Mutating a helical minibinder against the CheW-like domain of CheA

The binder covers a largely hydrophobic surface of strands, loops and helical segments, with charged residues at its edges. This surface belongs to the CheW-like domain of the chemotaxis protein CheA from Listeria innocua serovar 6a.

Target sequence: IIQSMLVATSERRYAVPLANVAEAITINPADIQHVHGKDLINYRETIIEVLDLGECFHETPLTDTDELLLLVVKNAKRTFGLIIKDIIGQREIVLKTLGGFFSESQIAFSGATILGDGRVVLILNLETF

Starting binder, 75 residues: SAEDGRRLRQNIAQLEELAYPIIKAMNRLEERAAAGLDGSPRSRRIRARLRRLQRRLAIVMRRFTYYFLKLRAEQ

The predicted pose of the binder on its target:
């Protein structure tokens, strides 16, 4: 059982382990700087990369230009931001682990579960981001 | 590449279809295992089947990771 934040992209929902979440903030798209093919933003006097979570999985990008919801997350290497459509809620989920049959650093998802609505939700492995 | 992105999206769409029956089977076996909390032969057989289902789920989850990691490395 893990604590997770259930988030929405343009096309799907994903679970983000709460241990990886620093905070959720709203940002102005105009504050995103495009440098050498990366999107960057100033966060608490540091520069972090921002990624559109849906685009990481080749979904249609978010097109709302007024404000963007940014989930600030961290892994073993860095702090970065995930642009998401919405936060659905915090959930305690029963994680179906992968049993150690493959290295977790080689898998984009650390597991999967079925939510109360009968749909499968994939748990992100942020170490692969 | 655009082809790698399409394959990633296609693989994720298939992942839910493939994972759902595996997870449902695991849930049913876990309920039976909770009812038999000892090291009985029946409990051991249930746990062995659970391990095989975990392996199948891991294989399903791995199928599309190649394109995800490749696309991340290209950025």
């Amino acid at each position: 059982i893990i604590q997770s934040m259930l988030v929405a992209t343009s096309e799907r929902r994903y679970a983000v382990p709460l241990a990886n979440v620093a905070e959720a903030i709203t940002i102005n798209p105009a504050d995103i700087q495009h440098v050498h093919g990366k999107d960057l933003i100033n966060y608490r006097e540091t520069i972090i990369e921002v990624l559109d979570l849906g685009e990481c999985f080749h979904e249609t990008p978010l097109t709302d230009t007024d404000e963007l919801l940014l989930l600030v997350v961290k892994n073993a290497k860095r702090t970065f931001g995930l642009i998401i459509k919405d936060i659905i809620g915090q959930r305690e989920i029963v994680l179906k682990t992968l049993g150690g049959f493959f290295s977790e650093s080689q898998i984009a998802f650390s597991g999967a579960t079925i939510l109360g609505d009968g749909r499968v939700v994939l748990i992100l492995n942020l170490e692969t981001f | 590449s655009a082809e790698d992105g399409r394959r990633l999206r296609q693989n994720i769409a298939q992942l839910e279809e493939l994972a759902y029956p595996i997870i449902k089977a695991m849930n049913r076996l876990e309920e039976r295992a909770a009812a038999g909390l000892d090291g009985s032969p029946r409990s051991r057989r249930i746990r062995a089947r659970l391990r095989r289902l975990q392996r199948r789920l891991a294989i399903v989850m791995r199928r599309f990771t190649y394109y995800f990691l490749k696309l991340r490395a290209e950025q």

All structures and outcomes here are computed, and no experiment supports the statements about binding.

Two binder helices form the interface. Helix 1 runs from target F57 and H58 across L122, V120 and I114 to K96. Helix 2 returns over target L98, F101, I107 and A108. Each variant is made from, and compared with, the template, meaning the best design so far. Initially this is the starting binder.

M61F, in helix 2, leaves predicted binding about the same. The phenylalanine meets the same target residues as the methionine: L98, F109, G111, A112 and L122. This hydrophobic patch appears to accept either a flexible chain or a ring, and the template keeps M61.

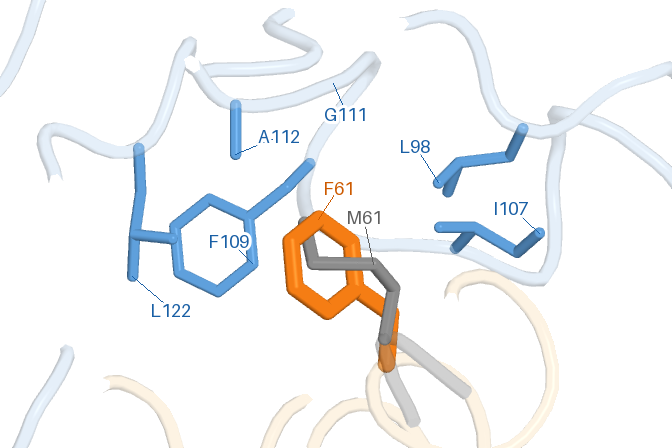
M61F beside target L98, F109, A112 and L122, with the old side chain gray, the new one orange and target residues blue. Each close-up shows one of several predicted models, with close polar atoms joined by dashes; the text counts only contacts that most of the models share.

With R55M, also in helix 2, the modelled interaction is essentially unchanged. Both side chains lie against target F101, which suggests that this contact uses the hydrocarbon part of arginine and does not need its charge. The mutation is not kept.

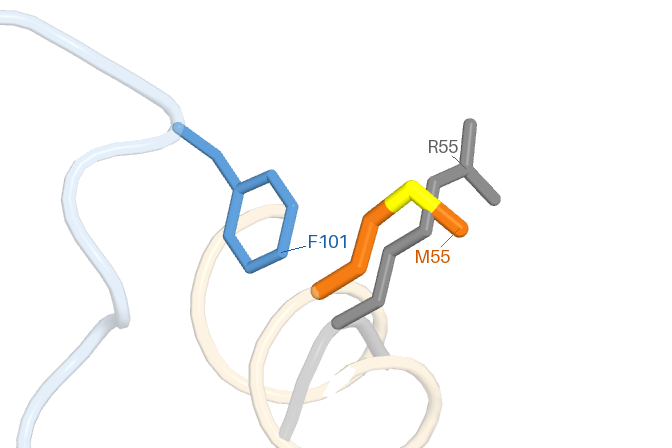
R55M next to target F101.

Combining G5A in helix 1 with M61F and T65I in helix 2 gives a poorer predicted binder. In the template, G5 grazes target H58, while T65 rests on target I107 and hydrogen-bonds to the backbone of A108. The variant cannot be placed reliably, so its contacts are unknown. Since M61F alone is neutral, the cause presumably involves the other mutations or their combination.

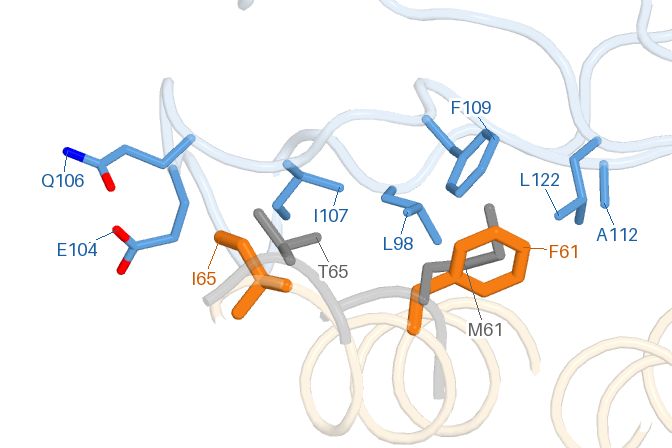
M61F and T65I among target residues including L98, Q106, I107 and F109.

G5A by itself makes no appreciable difference to predicted binding. The added methyl group settles against target H58, and binder Q54 gains contacts with target T97 and L98, but binder T65 loses its hydrogen bond to target A108. These changes may offset one another. The template stays as it is.

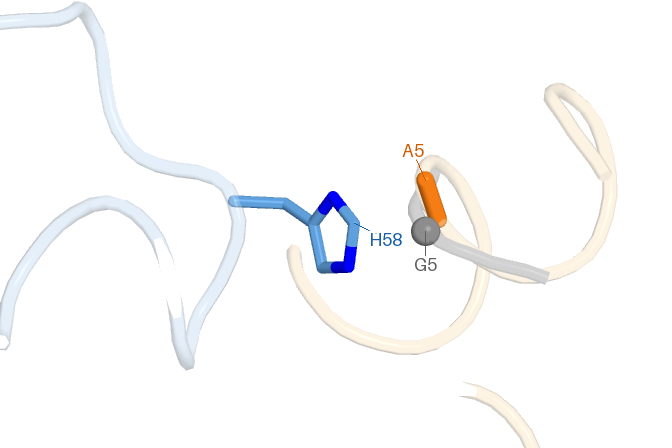
G5A next to target H58.

N27D, in helix 1, makes the modelled interaction slightly stronger. Asparagine's hydrogen bond to target K96 becomes a salt bridge. Aspartate is nearly the same size, so the likely benefit is a negative charge placed where the side chain already reaches the lysine. This variant becomes the template.

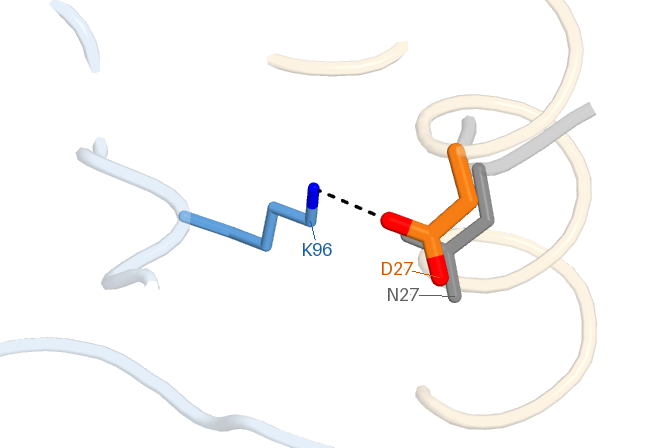
N27D next to target K96.

Adding T65I to this template yields a far poorer predicted binder. Threonine here touches target Q106 and I107 and hydrogen-bonds to the backbone of Q106 and A108. With isoleucine, no dependable binding arrangement emerges. Isoleucine has no hydroxyl, so one inference is that this particular template relies on those bonds to hold helix 2. The mutation is dropped.

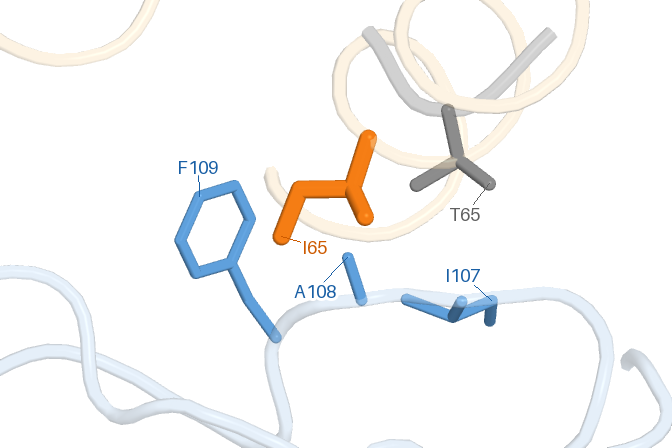
T65I near target I107, A108 and F109, with the old binder superposed on the new pose.

L15V shortens a helix 1 side chain, and the modelled interaction gets much stronger. Both residues contact target L122, so the local contact does not explain the gain. Elsewhere, binder I22 and I23 now reach target L98, and binder Q54 trades its hydrogen bond with target T97 for one to the L98 backbone. Binder M26 and R55 lose their contacts with target K96 and F101, respectively. The smaller valine may let the helices settle better around L98. L15V joins N27D in the template.

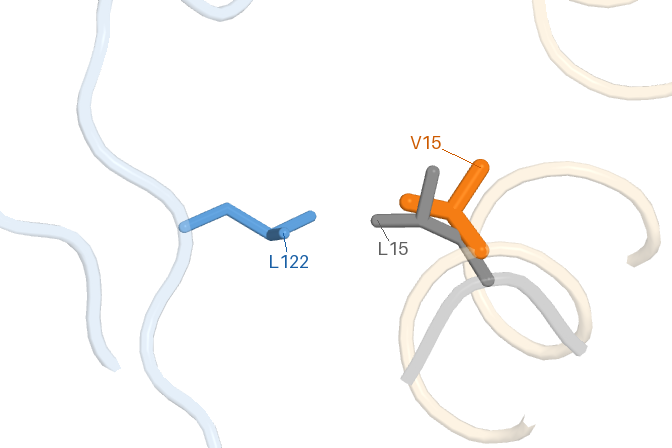
L15V next to target L122.

Together, I23W and M26L in helix 1 and A58Y in helix 2 weaken the modelled interaction greatly. Binder I23 sits among target K96, L98, A112, T113 and I114, and tryptophan there loses L98 and A112. Binder L26 gives up methionine's contact with target L98 and only brushes T97, while binder Y58 stays on target F101. Helix 1 also loses contacts with target V120 and L122. A bulky tryptophan may be lifting the helix off the strands, but no variant tests it alone.

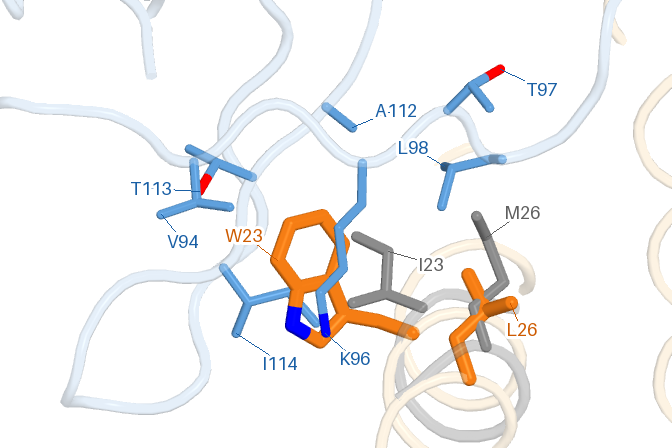
I23W and M26L with target residues including K96, L98, A112 and I114.

F68S, toward the end of helix 2, is a much poorer predicted binder. The phenylalanine spans target F57, A108 and F129, whereas serine reaches only F57. The binder shifts, and its R9 loses both a salt bridge with target E11 and a hydrogen bond to the H58 backbone. A small polar residue probably cannot secure this hydrophobic corner.

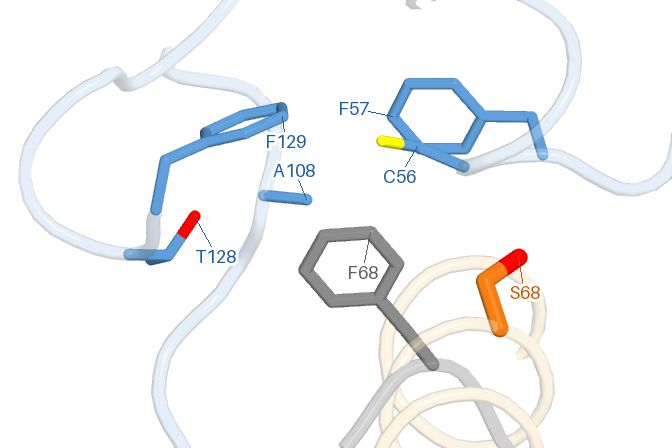
F68S with target C56, F57, A108, T128 and F129.

A variant carrying S1Q at the N-terminus with A58F and F68L in helix 2 is about level with the template in predicted binding. Position 1 has no lasting target contact either way, and binder F58 lies on target F101 as alanine does. Binder L68 only skims target C56, F57 and A108. Set beside serine, leucine may retain enough hydrophobic bulk, although new contacts, such as binder L57 on target F102, could be compensating. None of these mutations is kept.

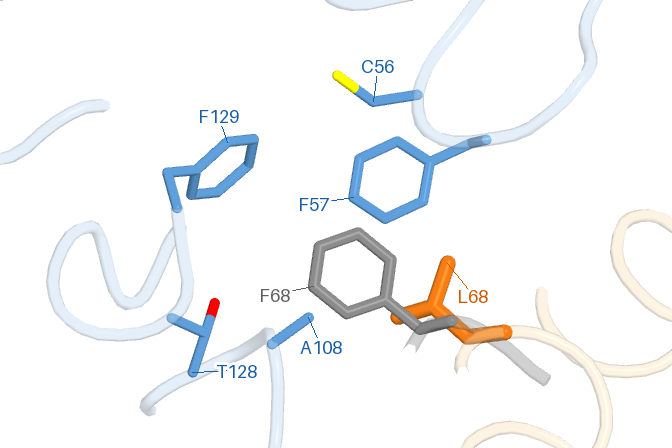
F68L with target C56, F57, A108, T128 and F129.

Predicted binding holds steady with L69S in helix 2. Leucine touches target Q106, and serine has no persistent partner. That contact with a polar loop residue seems to contribute little, and the template is unchanged.

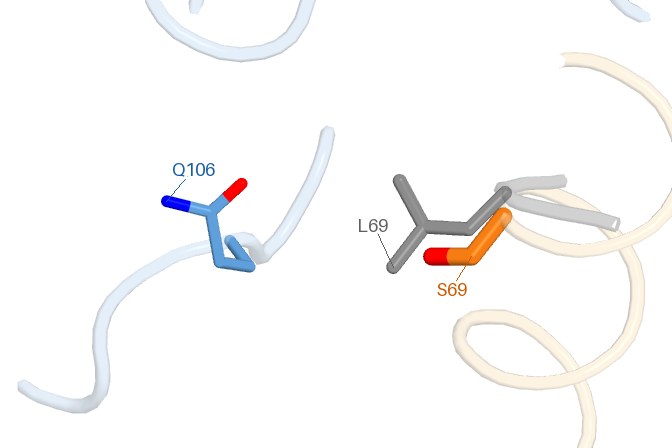
L69S near target Q106.

R9P, in helix 1, makes the modelled interaction far weaker. Arginine pairs with target E11, lies along H58 and hydrogen-bonds to its backbone. Proline keeps none of this. The binder moves, its L8 and I12 leave target F57, and its V15 leaves target L122. Proline also lacks the backbone NH that a helix uses, so lost contacts and helix distortion may both contribute.

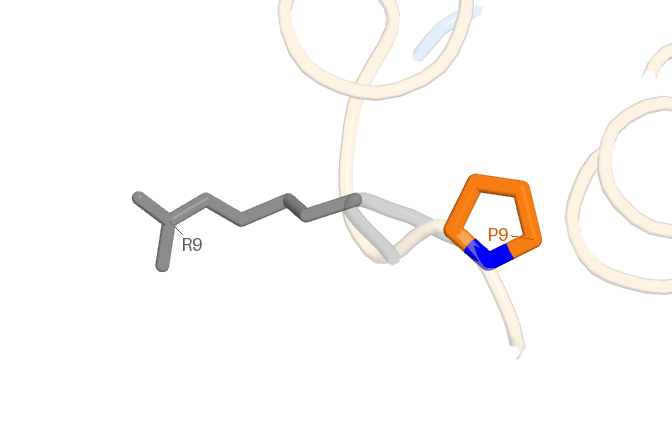
R9P with the old binder superposed on the new pose and no target residue near enough to draw.

G5A in helix 1, with L57I and T65I in helix 2, produces a better predicted binder. Binder A5 rests on target H58, binder I57 keeps leucine's contacts with target L98 and F101, and binder I65 retains target I107 but not Q106. Binder A19 gains target L98, and binder F68 gains target I107 while losing F129. No single mutation can be credited. Notably, T65 in the L15V template no longer makes its earlier backbone hydrogen bonds, which may explain why isoleucine is now acceptable. All three mutations enter the template.

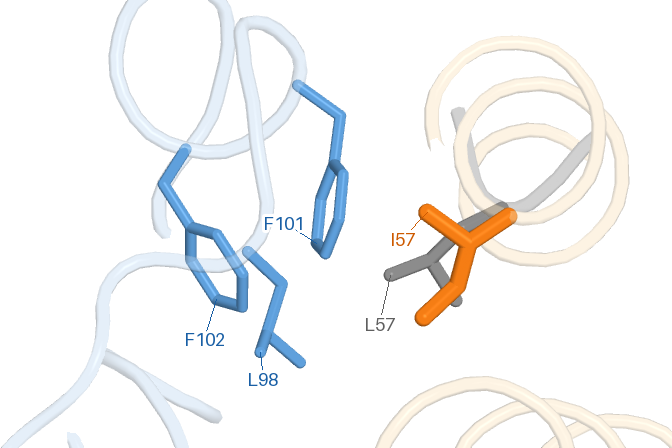
L57I with target L98, F101 and F102.

After A13Q, in helix 1, the modelled interaction is about as strong as before. Alanine scarcely reaches target R12, whereas glutamine hydrogen-bonds to it. A bond at the rim competes with water and restrains a flexible side chain, which may cancel its benefit. The template keeps A13.

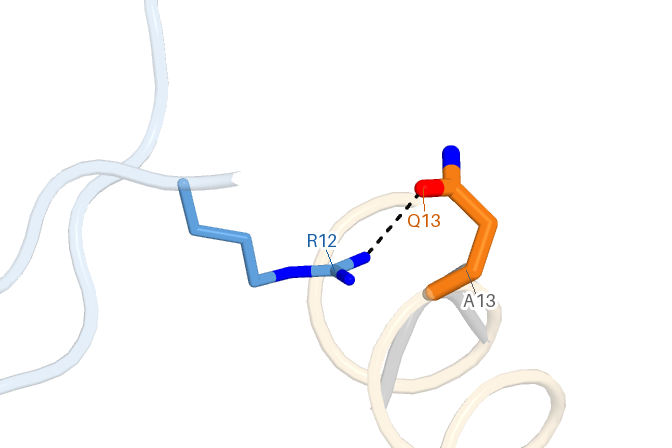
A13Q next to target R12.

V15P makes for a poorer predicted binder. Proline still touches target L122, but earlier in helix 1, A5, L8 and I12 lose their contacts with target H58, F57 and R12, respectively. Other contacts form, including binder I12 on target H58. The pattern suggests that proline disturbs the seating of the helix even while its own contact survives.

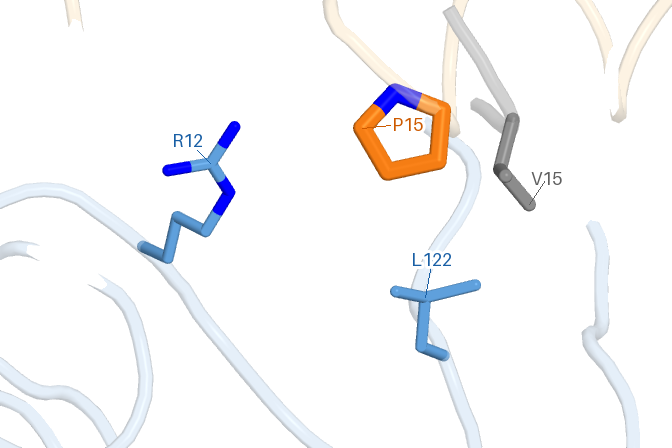
V15P with target R12 and L122.

With A13E and P21G in helix 1 and M61F in helix 2, the modelled interaction gets weaker. Binder E13 remains only marginally in contact with target R12, forming no salt bridge, and position 21 has no regular target partner before or after. Binder F61 keeps target F101 and adds S105 and F109, while binder R72 loses its hydrogen bond to the target T128 backbone. The contacts do not clearly explain the decline. Glycine may loosen the helix, but its effect is not isolated.

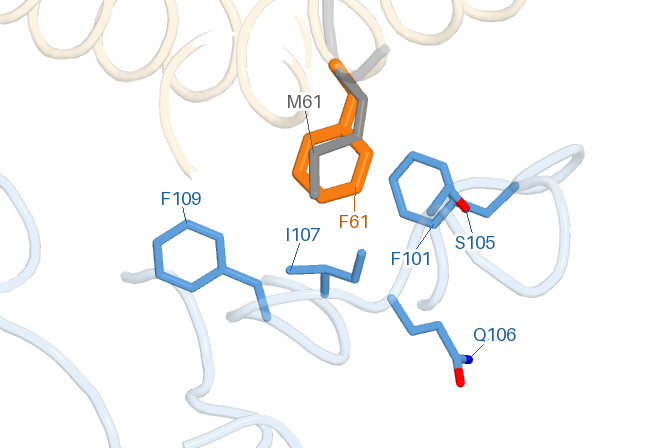
M61F with target F101, S105, Q106, I107 and F109.

The best design overall carries G5A, L15V, N27D, L57I and T65I. It is a far better predicted binder than the starting design, and its interface is modelled with confidence.

Final binder: SAEDARRLRQNIAQVEELAYPIIKAMDRLEERAAAGLDGSPRSRRIRARLRRLQRRIAIVMRRFIYYFLKLRAEQ

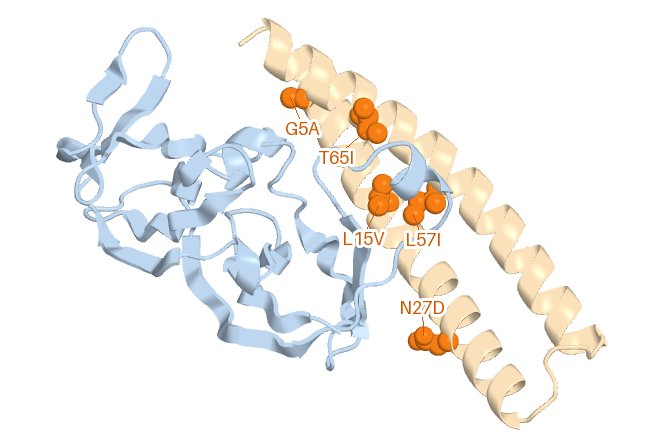
The final complex, with the target pale blue, the binder pale orange and side chains that differ from the start as orange spheres.

The predictions favor a binder that covers this target's hydrophobic surface with two intact helices. On helix 1, L8 and I12 cover target F57, while V15, Y20 and I23 cover the strands bearing target L122, V120 and I114. Binder A19, I22, I23 and I57 gather around target L98. On helix 2, I57, A58 and M61 meet target F101, and F64, I65 and F68 cover the patch formed by target F57, I107, A108 and F109. The clearest preferences are for compact valine at binder position 15 and a large hydrophobic residue at 68. Position 65 appears to depend on context: threonine is favored where it bonds to the target backbone, and isoleucine fits in the final combination.

At the edges, the predictions favor keeping arginine at binder position 9, near target E11 and H58, and modestly prefer aspartate at 27, facing target K96. Binder E16 pairs with target R12, though no variant tests it. The substitutions at binder positions 55 and 69, and glutamine at 13, make little predicted difference. The models argue against proline at 9 or 15, a small polar residue at 68 and, less certainly, a bulky ring at 23.